A nanobody against aspartate-semialdehyde dehydrogenase

The surface this nanobody covers on aspartate-semialdehyde dehydrogenase from Enterobacteriaceae is a largely hydrophobic patch formed by a helix, a strand and nearby loops. All structures and outcomes here are computed predictions, not measurements.

Target: MSEGWNIAILGATGAVGEALLDTLAERQFPVGEIYALARNESAGEHLRFNGKSVIVQDVAEFDWTQAQLAFLLRALKPPPHG

Starting binder: QVQLVESGGGVVQAGGSLRLSCAASGSIDSIGIMAWYRQAPGNVRRLVAAIITRNGGTNYEDSVRGRFTISRDNAENTVSLQMNSLKPEDTAIYYCNVLGVNPRRGSVIDSWGQGTQVTVSS

Here is the predicted structure of the unmutated complex.
Amino acid sequence: MSEGWNIAILGATGAVGEALLDTLAERQFPVGEIYALARNESAGEHLRFNGKSVIVQDVAEFDWTQAQLAFLLRALKPPPHG
Amino acid sequence: QVQLVESGGGVVQAGGSLRLSCAASGSIDSIGIMAWYRQAPGNVRRLVAAIITRNGGTNYEDSVRGRFTISRDNAENTVSLQMNSLKPEDTAIYYCNVLGVNPRRGSVIDSWGQGTQVTVSS
């Protein structure tokens, strides 16, 4: 089985993030890991992707080398250092 | 707000080759993935190949790996699918798709071409 892409989604907790995840799931896009990212307030929330729980991580703590593809659902001001 | 114009479909003998092209226009800066899907009669539309616009990374369905090549021309915002060693089971309508996000409008960009028929006869 082909490995999917590890995909990071900044701003994943809003309606657009949900729509993107639903789109990827509906068309059975080959996804490895989903990294749902948000600022501190939303970190720790749970989203669903393909029936699995995805825990939202703080973007400031995320190692971007883990993802092959990133969707920035909000303007990424200077990348958080760290 | 992305328009797609596909070309290159047709009828070909097994073992032959075709090259599909898809030109994107409109809000192209927001596109993250360009892809080809196909749909055989009675089946769902399935991913054939995809390419990440930013870094050129590619992914292929297992059944086409080594035979099909997806590529992108940034200057013309064109994605192509070179299909070699075609088999009757590759017969399908092929659709170009772009997937992205527009952070200014807060919306998903998910646009499809009208499809182009590929028929592989034995």

Numbering runs sequentially along each chain, without an antibody scheme. Every substitution is in the binder, and each design is made from and compared with the parent, the best design so far.

Problem 1. Rate G57T as positive, negative or null for affinity.

Solution. Positive, by prediction. Gly57 in CDR2 only grazes the target's Trp5, whereas threonine packs against it. The added side chain probably helps cover the aromatic ring. This design becomes the parent.

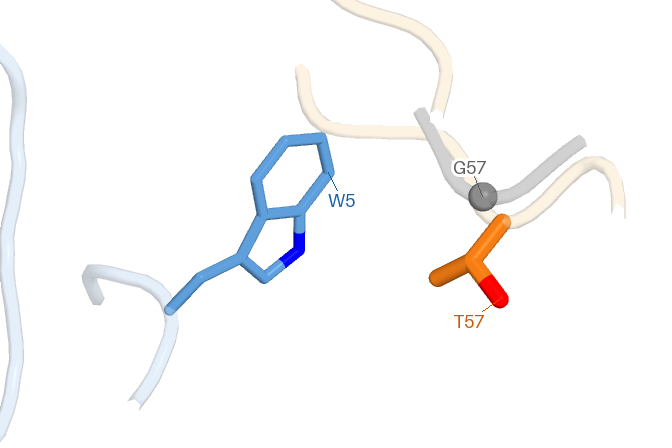
G57T beside the target's Trp5, with the old residue gray, the new one orange and target residues blue. These views use one predicted model apiece and draw its polar contacts as dashes; some don't hold up in repeat predictions, and the text doesn't count them.

Problem 2. Does N97F with R104G reduce affinity?

Solution. Yes, predicted affinity falls. Asn97 in CDR3 hydrogen-bonds to the target's Arg27; phenylalanine can only pack against it. Position 104 has no steady contact in either form. The binder's Ile33 also loses the target's Phe71, though other contacts form. The missing hydrogen bond is a plausible cause, but the substitutions are not separated. The parent stays.

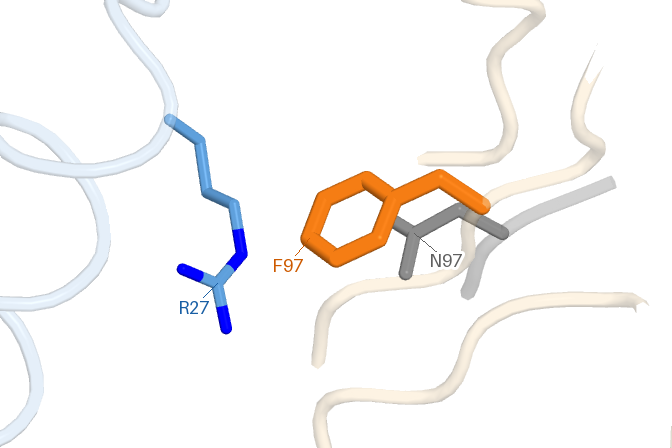
N97F beside the target's Arg27.

Problem 3. Following N59A, how does the binder compare with the parent?

Solution. It is predicted to bind worse and is dropped. Asn59 in CDR2 packs on the target's Met1 and Trp5 and hydrogen-bonds to the backbone of Glu3. Alanine keeps only Trp5, and may be too small to fill the space.

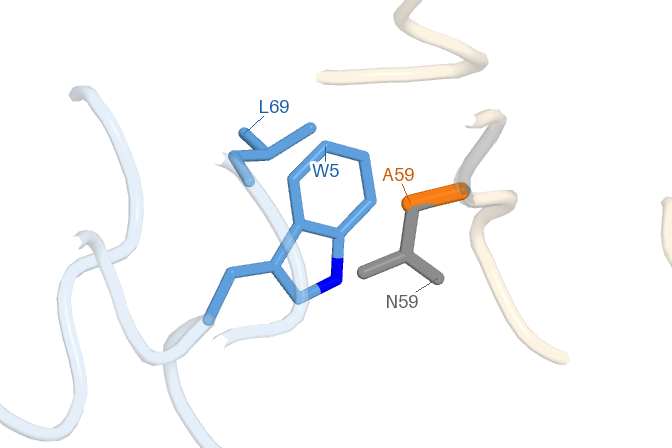
N59A with the target's Trp5 and Leu69, the old binder overlaid on the new pose.

Problem 4. Does the G106D, D110N design gain or lose affinity?

Solution. It loses predicted affinity and is set aside. Both positions are in CDR3. Residue 106 merely brushes the target's Val16 before and after. Asp110 forms a salt bridge with the target's Arg27, while neutral asparagine offers a hydrogen bond there and packs on Thr23. Weaker charge pairing could explain the loss, although G106D may contribute.

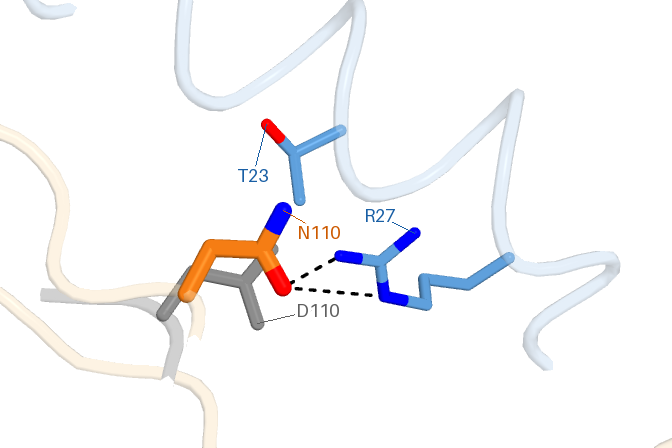
D110N with the target's Thr23 and Arg27.

Problem 5. Statement: N59Q would impair recognition of the target. True?

Solution. Not true; recognition is predicted to improve. Glutamine gives up the target's Met1 and the Glu3 hydrogen bond, but keeps Trp5 and reaches Pro30. The binder's Ala50 also gains the target's Phe29. That hydrogen bond thus looks dispensable, and the longer side chain may seat CDR2 better. This is the new parent.

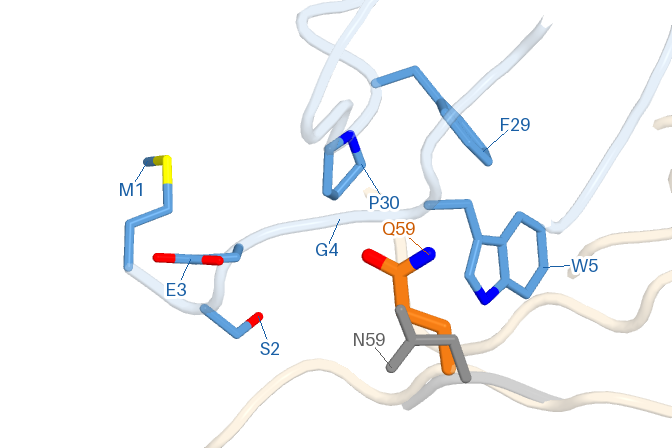
N59Q among target residues including Met1, Glu3, Trp5, Phe29 and Pro30.

Problem 6. Is P103L deleterious to binding?

Solution. Yes, in the model it is. Pro103 in CDR3 has little contact with the target's Leu72, while leucine packs on Leu73. This added contact does not explain the loss; perhaps proline's rigidity helps shape the loop. The parent is unchanged.

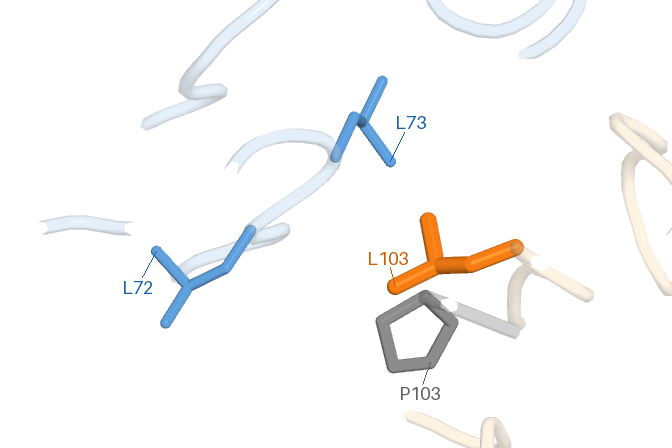
P103L near the target's Leu72 and Leu73.

Problem 7. Rate G32Q with P103L as positive, negative or null for affinity.

Solution. Positive, most likely, as modelled. Gly32 in CDR1 only skims the target's Leu69. Glutamine hydrogen-bonds to the backbone of Ala70 and packs on Phe71, suiting a strand that offers both a polar backbone and an aromatic ring. Leu103 again meets the target's Leu73. Elsewhere, the binder's Val101 gains the target's Val16, and the binder's Leu99 loses the target's Leu20. Since P103L alone does worse on the same parent, the gain points to G32Q. Both substitutions enter the new parent.

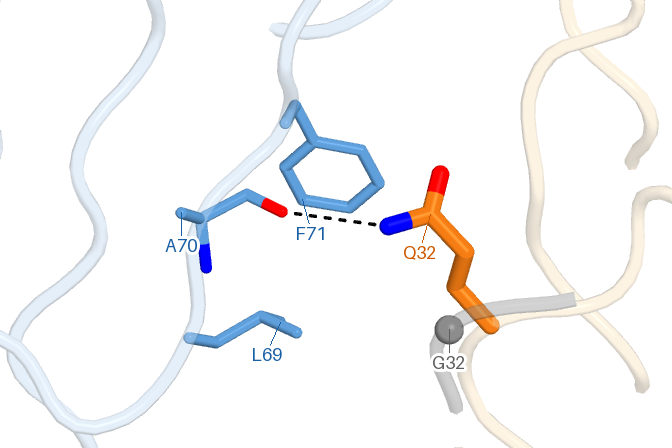
G32Q against the target's Leu69, Ala70 and Phe71.

Problem 8. Does Q59N reduce affinity?

Solution. Yes, a reduction is predicted. Asparagine keeps the target's Trp5 and recovers Met1 and the Glu3 hydrogen bond. However, the binder's Leu47 and Ala50 lose the target's Phe29, and Val101 loses the target's Val16. As in design 5, glutamine goes with better packing around Phe29, and it stays.

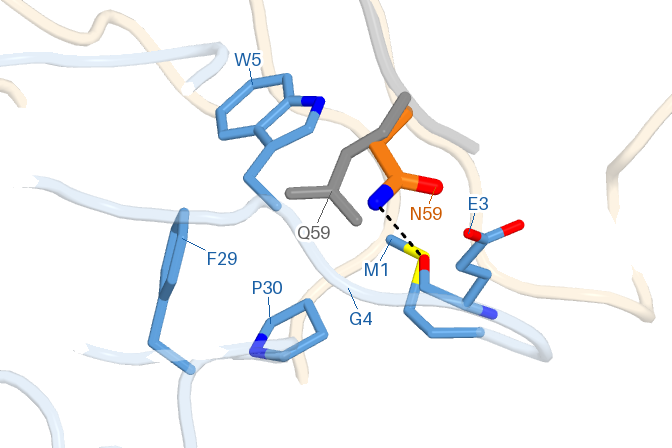
Q59N among target residues including Met1, Glu3, Trp5 and Phe29.

Problem 9. Following R54V and T58D, how does the binder compare with the parent?

Solution. It is expected to bind comparably. In CDR2, neither arginine nor valine at 54 holds a steady contact, and both residues at 58 only graze the target's Trp5. These peripheral positions seem to tolerate this shift in charge. Neither substitution is kept.

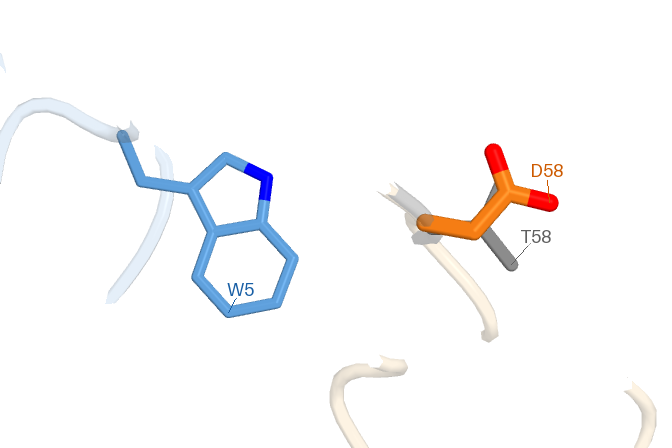
T58D near the target's Trp5.

Problem 10. Does the L103I design gain or lose affinity?

Solution. Neither; predicted affinity is about the same. Isoleucine gives up leucine's packing on the target's Leu73 and just brushes Leu72, while the binder's Val101 loses the target's Val16. These contacts apparently add little. Leu103 remains.

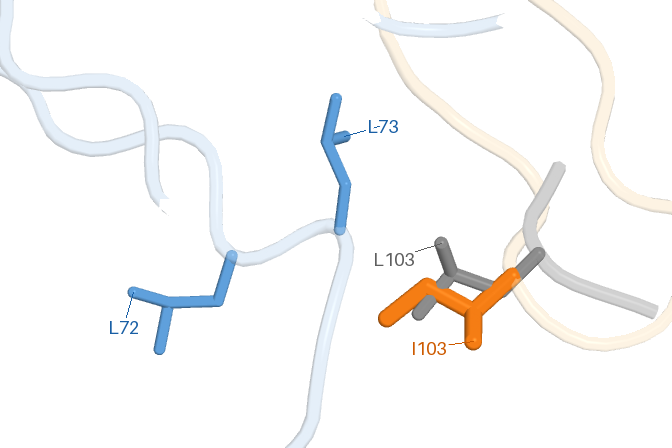
L103I near the target's Leu72 and Leu73.

Problem 11. Statement: I51P would impair recognition of the target. True?

Solution. True, and the predicted impairment is large. Ile51 in CDR2 hardly meets the target's Trp5, yet with proline the complex cannot be placed reliably. Proline lacks a backbone NH and restricts the chain, so it may distort the segment carrying the binder's Ala50 and Ile52, which both pack on Trp5. The parent stays.

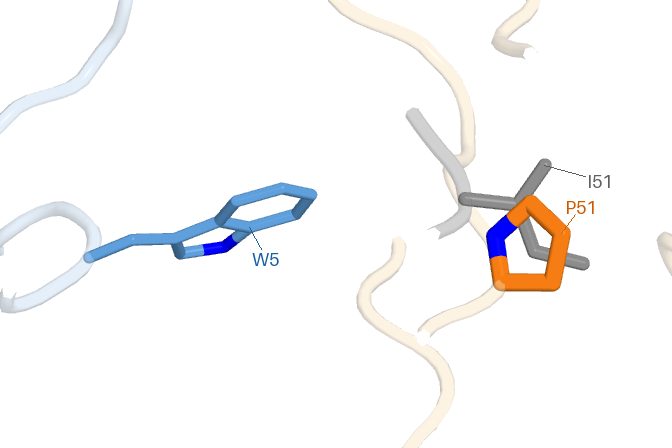
I51P near the target's Trp5.

Problem 12. Is I52F deleterious to binding?

Solution. Yes, strongly so in the prediction. Ile52 in CDR2 nestles among the target's Trp5, Gln68 and Leu69; phenylalanine keeps only Leu69. The binder's Ala50 loses the target's Phe29 and Val101 loses Phe71, although Ile33 gains Phe71 and Trp112 gains Arg27. The ring is probably too bulky and shifts the binder. Ile52 is retained.

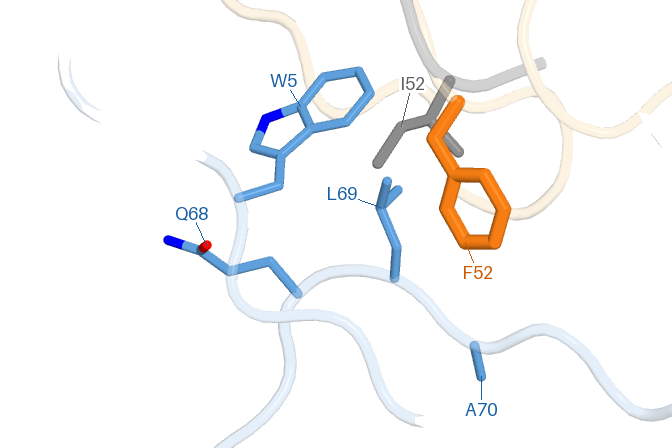
I52F with the target's Trp5, Gln68, Leu69 and Ala70.

Problem 13. Rate Q32R as positive, negative or null for affinity.

Solution. Null, by prediction. Arginine reproduces glutamine's hydrogen bond to the target's Ala70 backbone and its packing on Phe71. A long side chain ending in a hydrogen-bond donor seems sufficient, with no evident benefit from charge. The parent keeps Gln32.

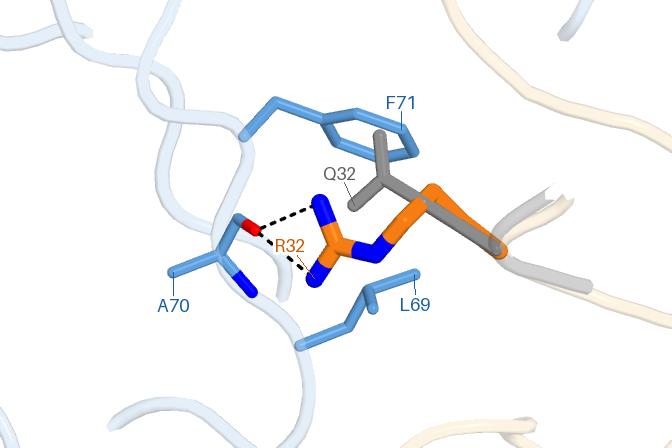
Q32R against the target's Leu69, Ala70 and Phe71.

Problem 14. Does D110S reduce affinity?

Solution. Yes, computed affinity drops. Serine replaces the salt bridge to the target's Arg27 with a hydrogen bond and no longer packs on Thr23. Other CDR3 residues gain contacts along the target's helix, though Val101 loses Val16. This single substitution supports a preference for negative charge opposite Arg27. Asp110 stays.

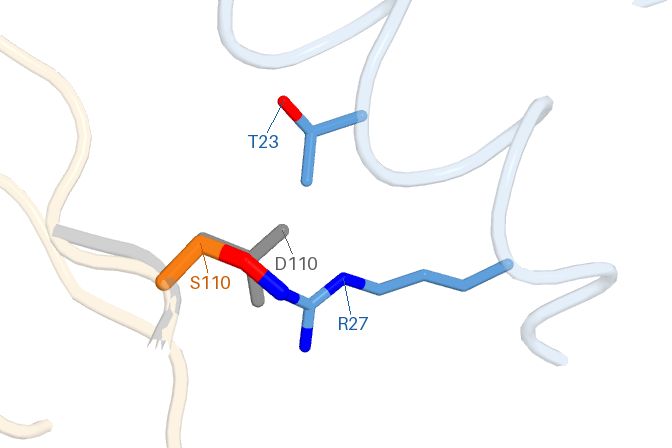
D110S with the target's Thr23 and Arg27.

Problem 15. Following I33H, how does the binder compare with the parent?

Solution. It is predicted to bind far worse, and no dependable pose emerges. Ile33 in CDR1 packs among the target's Trp5, Phe29 and Leu69. A flat, polar histidine probably suits this hydrophobic cluster poorly in both shape and chemistry. The design is dropped.

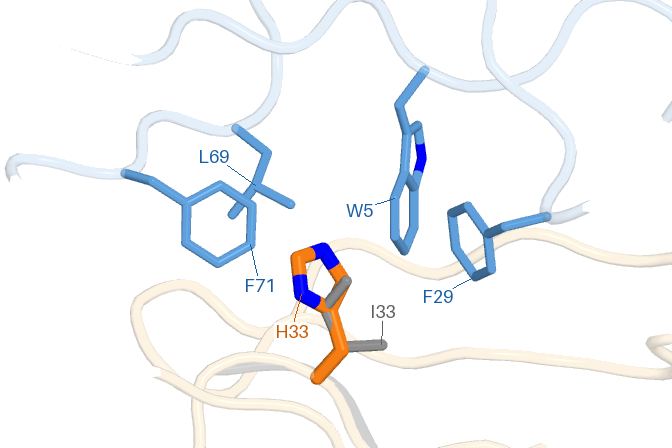
I33H with the target's Trp5, Phe29, Leu69 and Phe71, the variant overlaid on the earlier design's pose.

Problem 16. Does the V101M design gain or lose affinity?

Solution. It loses a great deal of predicted affinity. Val101 in CDR3 sits against the target's Val16, Phe71 and Leu73. Methionine exchanges Phe71 for Leu20, and the binder's Ala50 loses the target's Phe29. Both side chains are hydrophobic, so the likely difference is shape, with compact valine fitting better. The parent stays.

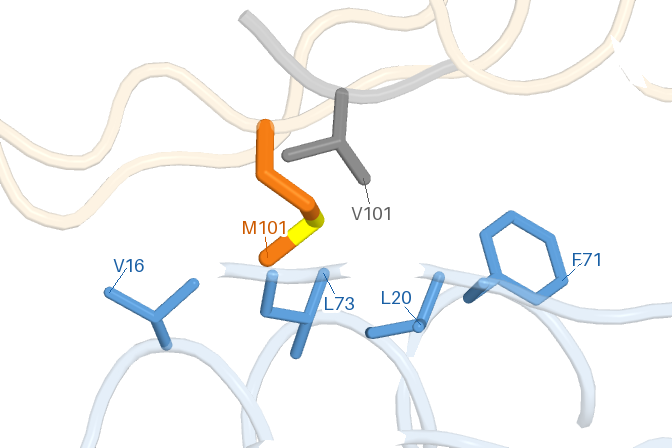
V101M among the target's Val16, Leu20, Phe71 and Leu73.

Problem 17. Statement: T58K with D110N would impair recognition of the target. True?

Solution. True; recognition is predicted to be far poorer. Lysine at 58, like threonine, only grazes the target's Trp5. Asn110 packs on the target's Thr23 and Arg27 but makes no salt bridge. The binder's Leu47 and Ala50 lose the target's Phe29, and Val101 loses Val16. The result fits the earlier losses at 110, though T58K may share responsibility. Neither substitution is kept.

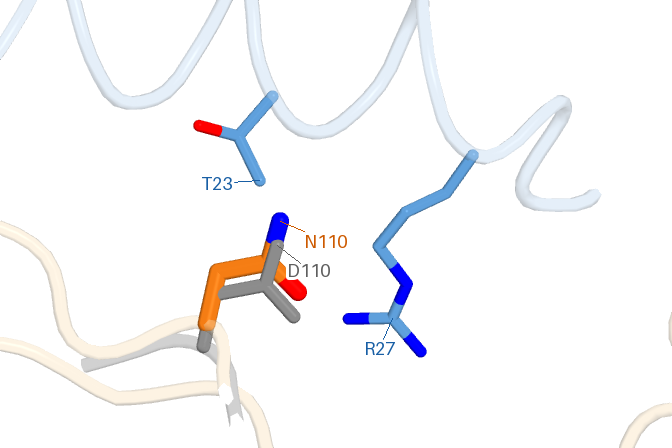
D110N with the target's Thr23 and Arg27.

The best design overall is design 7, carrying G32Q, G57T, N59Q and P103L. It is predicted to bind far better than the starting binder, with moderate confidence in the modelled interface.

Final binder: QVQLVESGGGVVQAGGSLRLSCAASGSIDSIQIMAWYRQAPGNVRRLVAAIITRNGTTQYEDSVRGRFTISRDNAENTVSLQMNSLKPEDTAIYYCNVLGVNLRRGSVIDSWGQGTQVTVSS

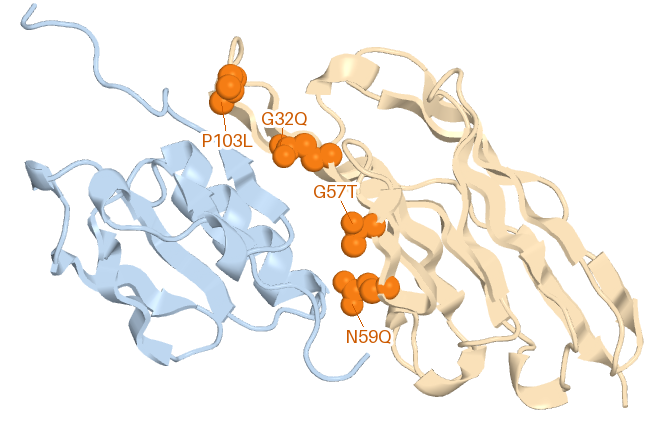
The final complex, with the target pale blue, the binder pale orange and side chains that differ from the start as orange spheres.

For this target, the predictions favor compact, branched hydrophobic side chains at the center of the interface: the binder's Ile33 against the target's Trp5, Phe29 and Leu69, Ile52 against Trp5, Gln68 and Leu69, and Val101 against Val16, Phe71 and Leu73.

Around that center, they favor glutamine or arginine at binder position 32 to engage the target's Ala70 backbone and Phe71, and aspartate at 110 opposite the target's Arg27. Asn97 also hydrogen-bonds to Arg27, though it is never changed alone. Beside the target's Trp5, glutamine at binder position 59 is preferred to asparagine or alanine. Threonine at 57 is preferred to glycine, although its Trp5 contact is not evident in the final model. Positions 54 and 58 tolerate valine and aspartate together, and leucine and isoleucine are about equivalent at 103.

The predictions argue against histidine at 33, phenylalanine at 52, methionine at 101, proline at 51 and loss of the negative charge at 110. Fit appears to matter more than adding hydrophobic bulk.